Designing a nanobody against a Bacteroidota DUF721 domain-containing protein

A surface that mixes oily and charged side chains poses a chemical problem: a binder has to cover the hydrophobic parts without taking water away from charges it cannot pair. The mostly helical site considered here, on a DUF721 domain-containing protein from Bacteroidota, is such a surface.

Target sequence: MAEMSIQEAMEQFLKQSKLKQRVRALEIKDVWAELMGNTIGKYTDDIKLINQQLIITTSVAPLKQELLFQKEKIRNRINELFNEHAVKEVIIK

Starting nanobody: QLQLVESGGGLVQAGGSMRLSCAASRNISKYIMGWHRQAPGKQRELVAKILRSIIVYADSVKGRFTISRDNTKNTVYLQMNSLKVEDTAVYYCAARLPFELEDYWGQGTQVTVSS

Backbone model:
Amino acid sequence: MAEMSIQEAMEQFLKQSKLKQRVRALEIKDVWAELMGNTIGKYTDDIKLINQQLIITTSVAPLKQELLFQKEKIRNRINELFNEHAVKEVIIK
Amino acid sequence: QLQLVESGGGLVQAGGSMRLSCAASRNISKYIMGWHRQAPGKQRELVAKILRSIIVYADSVKGRFTISRDNTKNTVYLQMNSLKVEDTAVYYCAARLPFELEDYWGQGTQVTVSS
């Protein structure tokens, strides 16, 4: 039987959504210094996009505070750049 | 101050093609570059934008229009294929540094698609 179950169709959709978000994270990494400046770019350790949460990792405490202050601006600018609701929330680790 | 000059507009029959150019007065590699259009009686709308590897198109032009840039010439292009009458508008080149509030705009170039 070549028929795909509802569960199998949902699993393929979720796989494609996760792949799209991984690509988005790479795109955001590519332009991160342009978006936030060279210093923030240099000291950002990682960027991930999981379940529409943009997770930005840095070990530099002053940078964490700056990013926390700008969470809403970051979310809005990224969504404006992509012209879609790619990010629901920004998390600073 | 960044200056933008559009060229390449004109009259074209439906189904035809046209390429717009936007020459910038300085290096544009760090700018979000884009094309917008305004038809009579409508608000200005995004057509396409580009920042490095990120390219975004309005749904109405996907598959028909292609934005590209040549950083050595400080120029951005909009290749428009399979033109429709509803593509008739003044097309504007725009540039913005990320996270800045203000856009730089060209003067616009008229594109008229006749049936």

Residues are numbered sequentially along each chain, not by an antibody scheme. Every structure and binding effect described here is computed, not measured.

1. What happens when the nanobody's CDR3 loop gives up an aromatic ring and a negative charge, in Phe99Ile/Glu100Gln? The result is a predicted gain, and both swaps are kept. Phe99 lay against target Leu35, Met36 and Arg77, whereas Ile99 only grazes that area, and Gln100 drops Glu100's faint contact with Arg77. Target Glu34 also trades packing with binder Arg52 for binder Lys30. These contacts do not readily explain the gain, and neither swap can be credited alone.

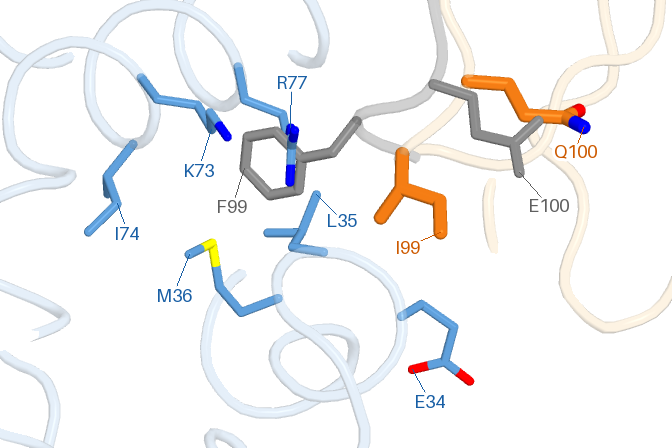
Phe99Ile/Glu100Gln near target Leu35, Met36 and Arg77, with old side chains gray, new ones orange and target residues blue. Throughout, dashed lines are the polar contacts of just the one model drawn; some don't hold up in repeat predictions, and the text doesn't count them.

2. How does a much larger side chain fare there, in Ile99Trp? This design is expected to be a weaker binder and is set aside. The tryptophan only brushes target Leu35 and Arg77, while binder Lys30 leaves Glu34. In this model, the ring seems to add bulk without finding a seat.

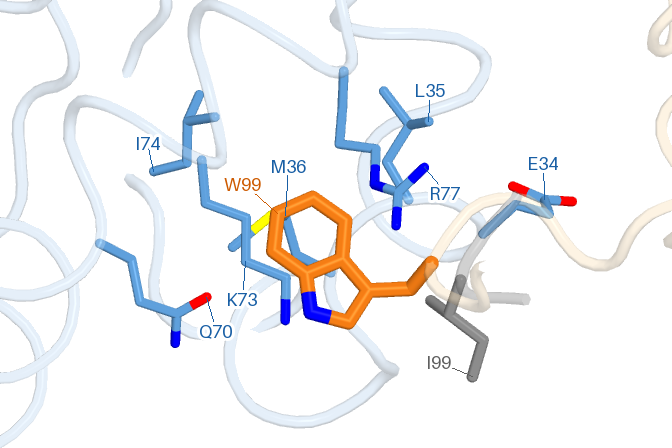
Ile99Trp beside target Leu35, Met36 and Arg77.

3. Does it matter which base sits in CDR2, a question posed by Arg52Lys? The swap is predicted to boost binding and is carried forward. Like arginine, lysine forms salt bridges with target Asp30 and Glu34, hydrogen-bonds to the Asp30 backbone and touches Val31. It also nestles against both acids, and binder Ser53 adds a backbone hydrogen bond to Asp30. The smaller charged group may let the loop settle closer.

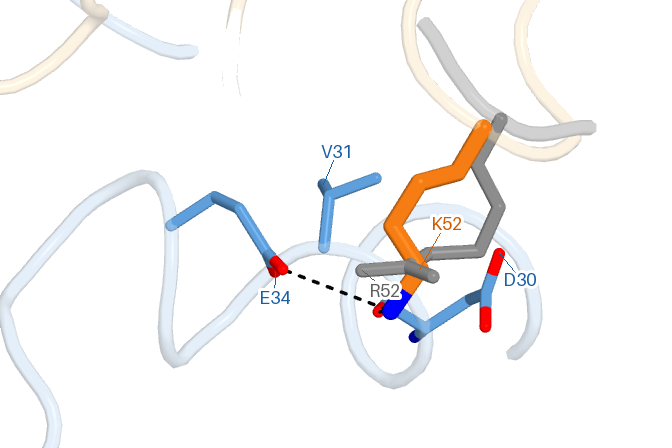
Arg52Lys with target Asp30, Val31 and Glu34.

4. What of a flexible side chain in CDR2 and a tiny one in CDR3, Ile54Met/Ile99Ala? The pair is predicted to destabilize the complex. Met54 keeps Ile54's contacts with target Leu81 and Phe82 but loses Glu27 and Val31. In the best design so far, Ile99 now rests on target Met36 and makes a backbone hydrogen bond to Arg77, whereas alanine merely skims Arg77. Either loss could be responsible.

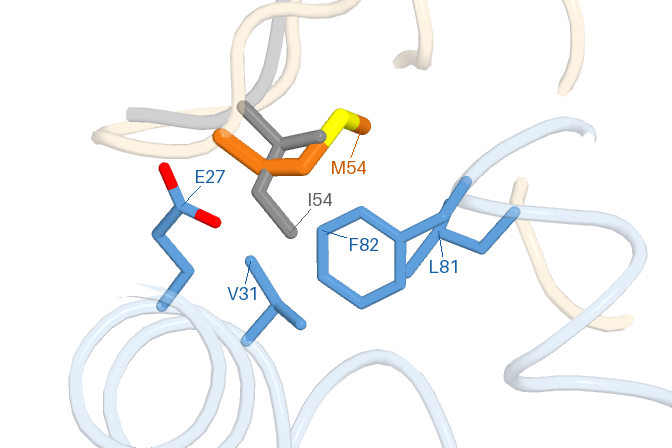
Ile54Met among target Glu27, Val31, Leu81 and Phe82.

5. What if tryptophan is tried alongside a trimmed CDR1 residue, in Ile32Val/Ile99Trp? A predicted gain makes this the best design so far. Val32 eases away from target Leu81, while Trp99 spreads across Leu35, Met36, Gln70, Lys73, Ile74 and Arg77 and retains the backbone hydrogen bond. Binder Leu101 also reaches Arg77. A broad indole suits this patch of hydrophobic residues and long side-chain stems. Since the same swap lost ground in design 2, its fit probably depends on Val32, Lys52 or both.

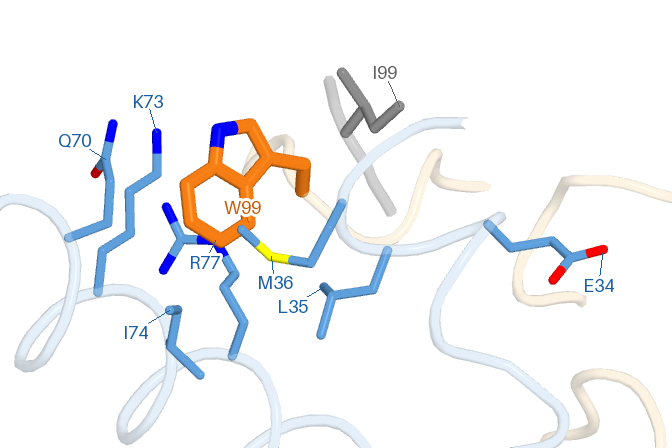
Ile99Trp with target Leu35, Met36, Gln70, Lys73, Ile74 and Arg77.

6. How does Ile54Leu/Leu101His fare, moving a branch in CDR2 and adding polarity to CDR3? It brings a large predicted loss. Leu54 keeps isoleucine's partners and adds target Leu81, but His101 lets go of Arg77, and binder Trp99 loses Leu35, Met36 and Gln70. Leu101 may help brace the tryptophan, though its role is not isolated.

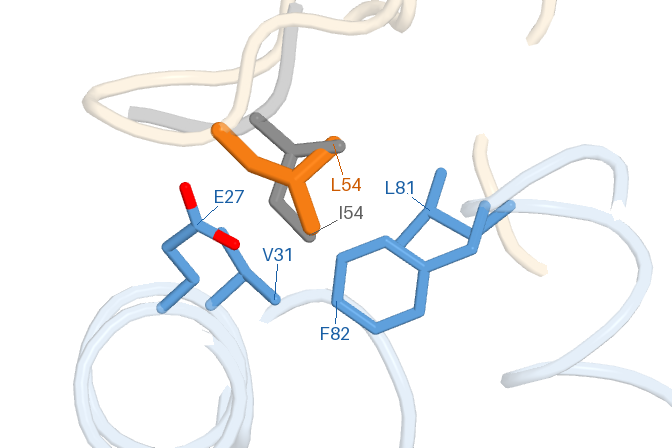
Ile54Leu near target Glu27, Val31, Leu81 and Phe82.

7. What follows when Lys49Val/Arg96Asn removes positive charges from CDR2 and CDR3? The design is expected to be a far weaker binder. Lys49 lay against target Leu81 and hydrogen-bonded to the backbone of Glu80 and Leu81, while Arg96 hardly reached Glu80. A valine side chain cannot donate those bonds, but the variant has no reliable modelled placement, so that explanation is an inference.

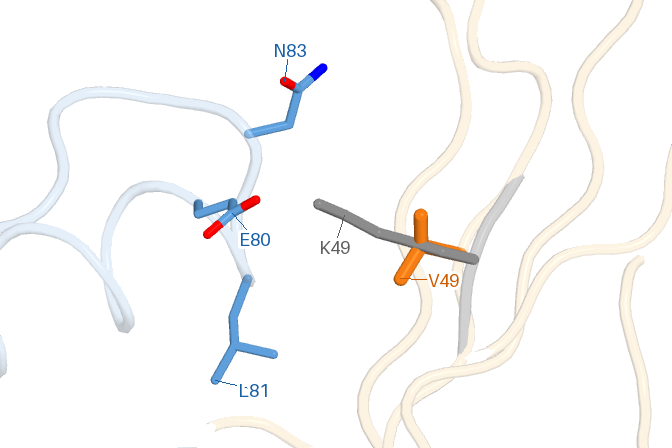
Lys49Val overlaid on the earlier design's pose, near target Glu80, Leu81 and Asn83.

8. And Val56Trp/Arg96Asp, which enlarges a CDR2 residue and reverses a CDR3 charge? This is predicted to diminish binding sharply. Val56 sat against target Phe82, and the new arrangement is too uncertain to read. Tryptophan might crowd that spot, or aspartate might repel target Glu80.

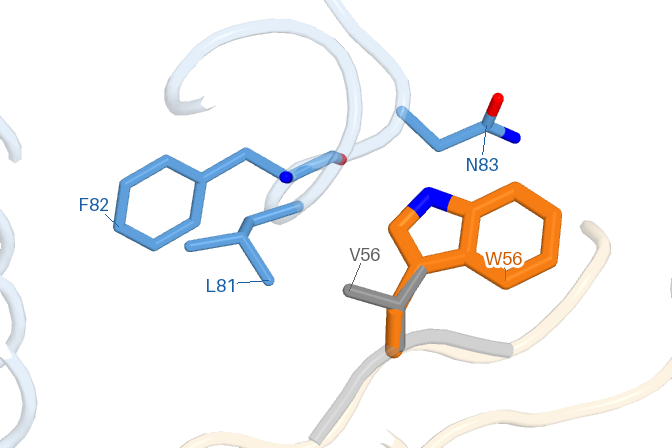
Val56Trp superimposed on the earlier design's pose, beside target Leu81, Phe82 and Asn83.

9. How does an acid do in CDR3, with Trp99Glu? The predicted loss is large. Glutamate could in principle pair with target Lys73 or Arg77, yet it only grazes Arg77 and Glu34. The ring's broad packing and the backbone hydrogen bond both vanish, suggesting that covering this patch matters more than offering it a countercharge.

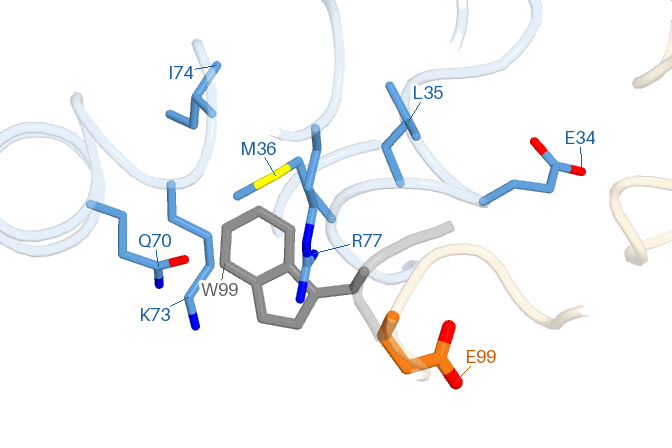
Trp99Glu with target Glu34, Lys73 and Arg77.

10. What comes of a new ring and a shorter branched residue in CDR2, Lys49Phe/Ile54Val? Together they are predicted to destabilize the complex severely, and no dependable binding geometry emerges. Phenylalanine cannot replace lysine's hydrogen bonds to the target backbone, and valine has less reach toward target Glu27, Val31 and Phe82. As in design 7, losing Lys49 is a plausible but unisolated cause.

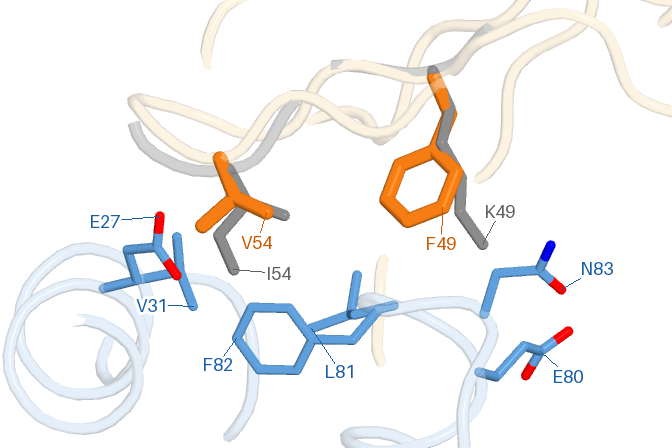
Lys49Phe/Ile54Val laid onto the earlier design's pose, with target Val31, Glu80, Leu81 and Phe82.

11. What does an aromatic residue do in CDR1, through Lys30Phe? A much weaker binder is expected. Phenylalanine presses against target Glu34, which lysine only brushed, but binder Ser53 loses its backbone hydrogen bond and Trp99 parts from target Lys73 and Ile74. Replacing a positive charge with an oily ring beside an acid is probably unfavorable, and it may shift the whole interface.

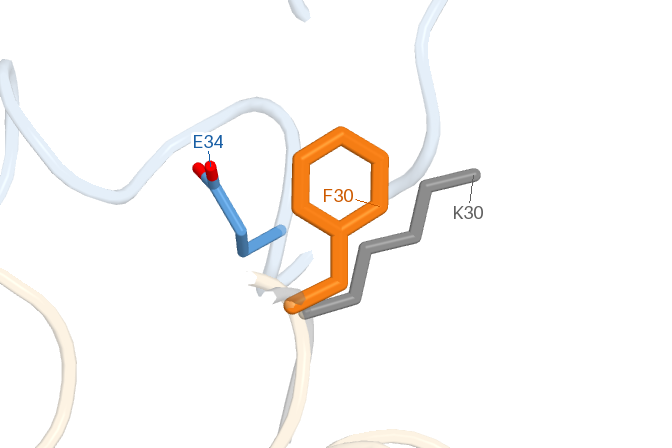
Lys30Phe next to target Glu34.

12. How does a pair of CDR3 tyrosines, Trp99Tyr/Leu101Tyr, compare? It amounts to a predicted loss. Tyr99 makes only glancing contact with target Glu34, Leu35 and Arg77, and Tyr101 exchanges leucine's hold on Arg77 for a light touch on Lys73. Neither ring appears to replace the packing it displaces.

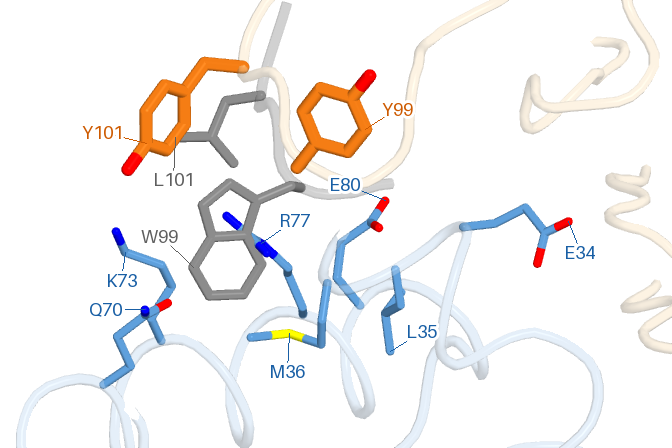
Trp99Tyr/Leu101Tyr near target Glu34, Leu35, Lys73 and Arg77.

13. What if both swaps conserve hydrophobic character, as in Ile54Leu/Trp99Phe? They are predicted to diminish binding greatly. Leu54 again adds target Leu81. Phe99 holds Leu35, Met36 and Arg77 but misses Gln70, Lys73, Ile74 and the backbone hydrogen bond. The smaller ring is a likely cause, although leucine may contribute.

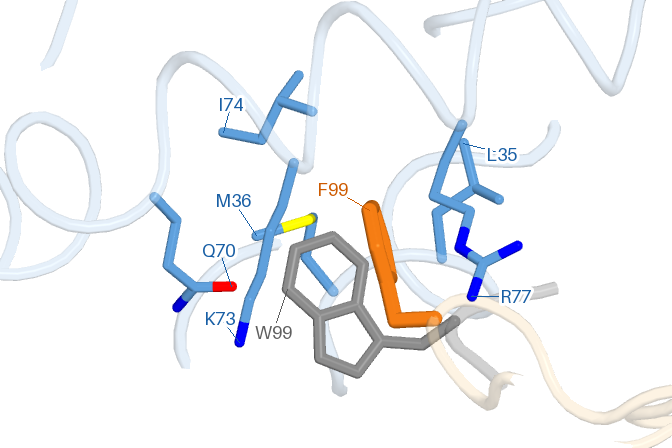
Trp99Phe among target Leu35, Met36, Gln70 and Arg77.

14. What is the effect of tyrosines in CDR2, Lys52Tyr/Val56Tyr? The outcome is a large predicted loss. Tyr52 still touches target Val31 and Glu34, but lysine's salt bridges and its hydrogen bond to Asp30 are gone. Tyr56 meets target Asn83 instead of Phe82. Leaving the acids without their partner seems costly, though the swaps cannot be separated.

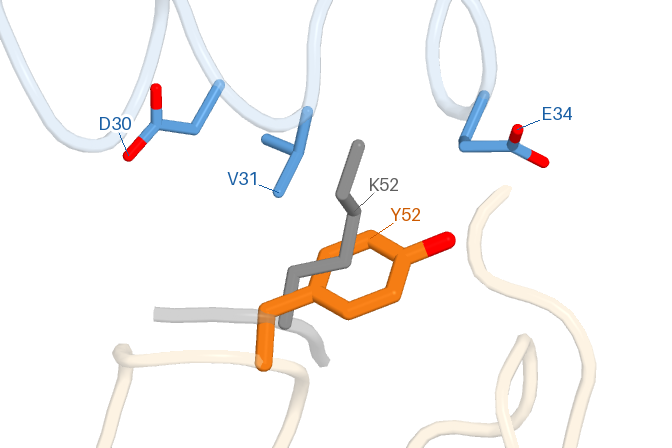
Lys52Tyr beside target Asp30, Val31 and Glu34.

15. What does Trp99Phe do by itself? It is predicted to destabilize the complex markedly. Phenylalanine rests only on target Lys73 and Arg77, the backbone hydrogen bond disappears, and binder Leu101 leaves Arg77. This isolates tryptophan's value in the present background, and suggests that a single ring is too small to span the patch.

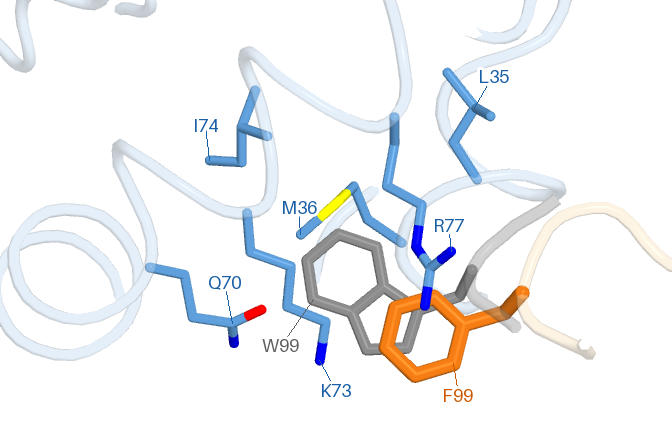
Trp99Phe with target Leu35, Met36, Lys73 and Arg77.

16. How does CDR2 respond to Ile54Tyr? The design is expected to be a much weaker binder. Tyrosine keeps target Glu27 and Phe82 and gains Leu81, but loses Val31, while binder Ser53 gives up its backbone hydrogen bond to Asp30. The long, flat ring may displace a loop that isoleucine lets lie close.

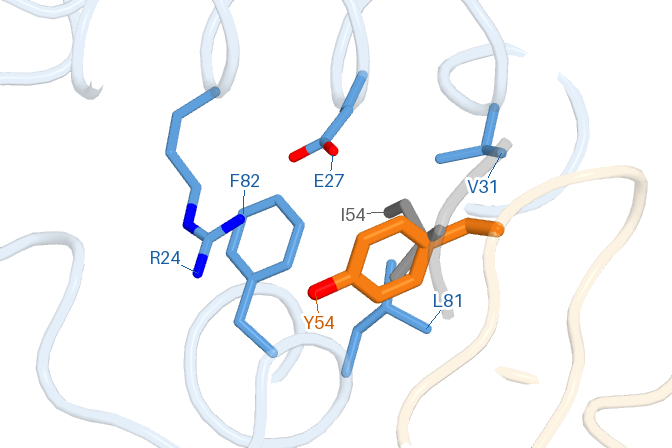
Ile54Tyr near target Glu27, Val31, Leu81 and Phe82.

The best overall is design 5, which carries Ile32Val/Arg52Lys/Phe99Trp/Glu100Gln relative to the start. It is expected to be a far stronger binder than the starting nanobody, and its interface is modelled with confidence.

Final sequence: QLQLVESGGGLVQAGGSMRLSCAASRNISKYVMGWHRQAPGKQRELVAKILKSIIVYADSVKGRFTISRDNTKNTVYLQMNSLKVEDTAVYYCAARLPWQLEDYWGQGTQVTVSS

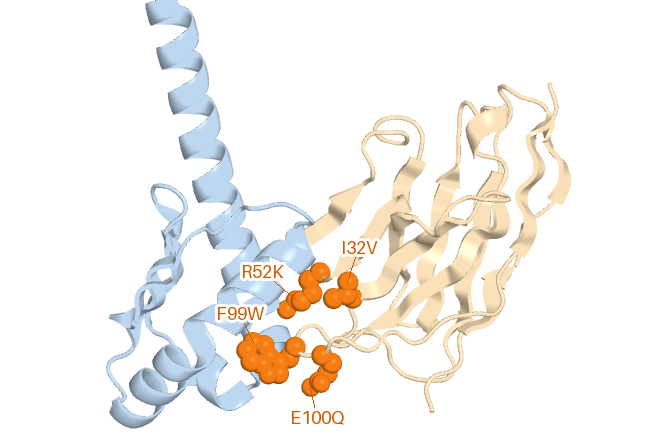
The final complex, with the target pale blue, the binder pale orange and the side chains that differ from the start as orange spheres.

The predictions favor a binder that covers this target's hydrophobic patches and satisfies the polar groups beside them. In CDR3, that means Trp99 spanning from target Leu35 and Met36 to the stretch between Gln70 and Arg77, flanked by binder Pro98 and Leu101. That fit appears only with Val32 and Lys52 also in the binder.

In CDR2, they favor Lys52 against target Asp30 and Glu34, Ser53 hydrogen-bonding to Asp30, and compact, branched Ile54 against Val31 and Phe82. Binder Val56 on target Phe82 and binder Lys49 at the Glu80 and Leu81 backbone also look worth keeping, although each is changed only alongside another swap. The predictions discourage smaller or acidic replacements for a well-seated Trp99, removing the interface lysines, and adding aromatic bulk at binder positions 30, 54 or, less certainly, 56.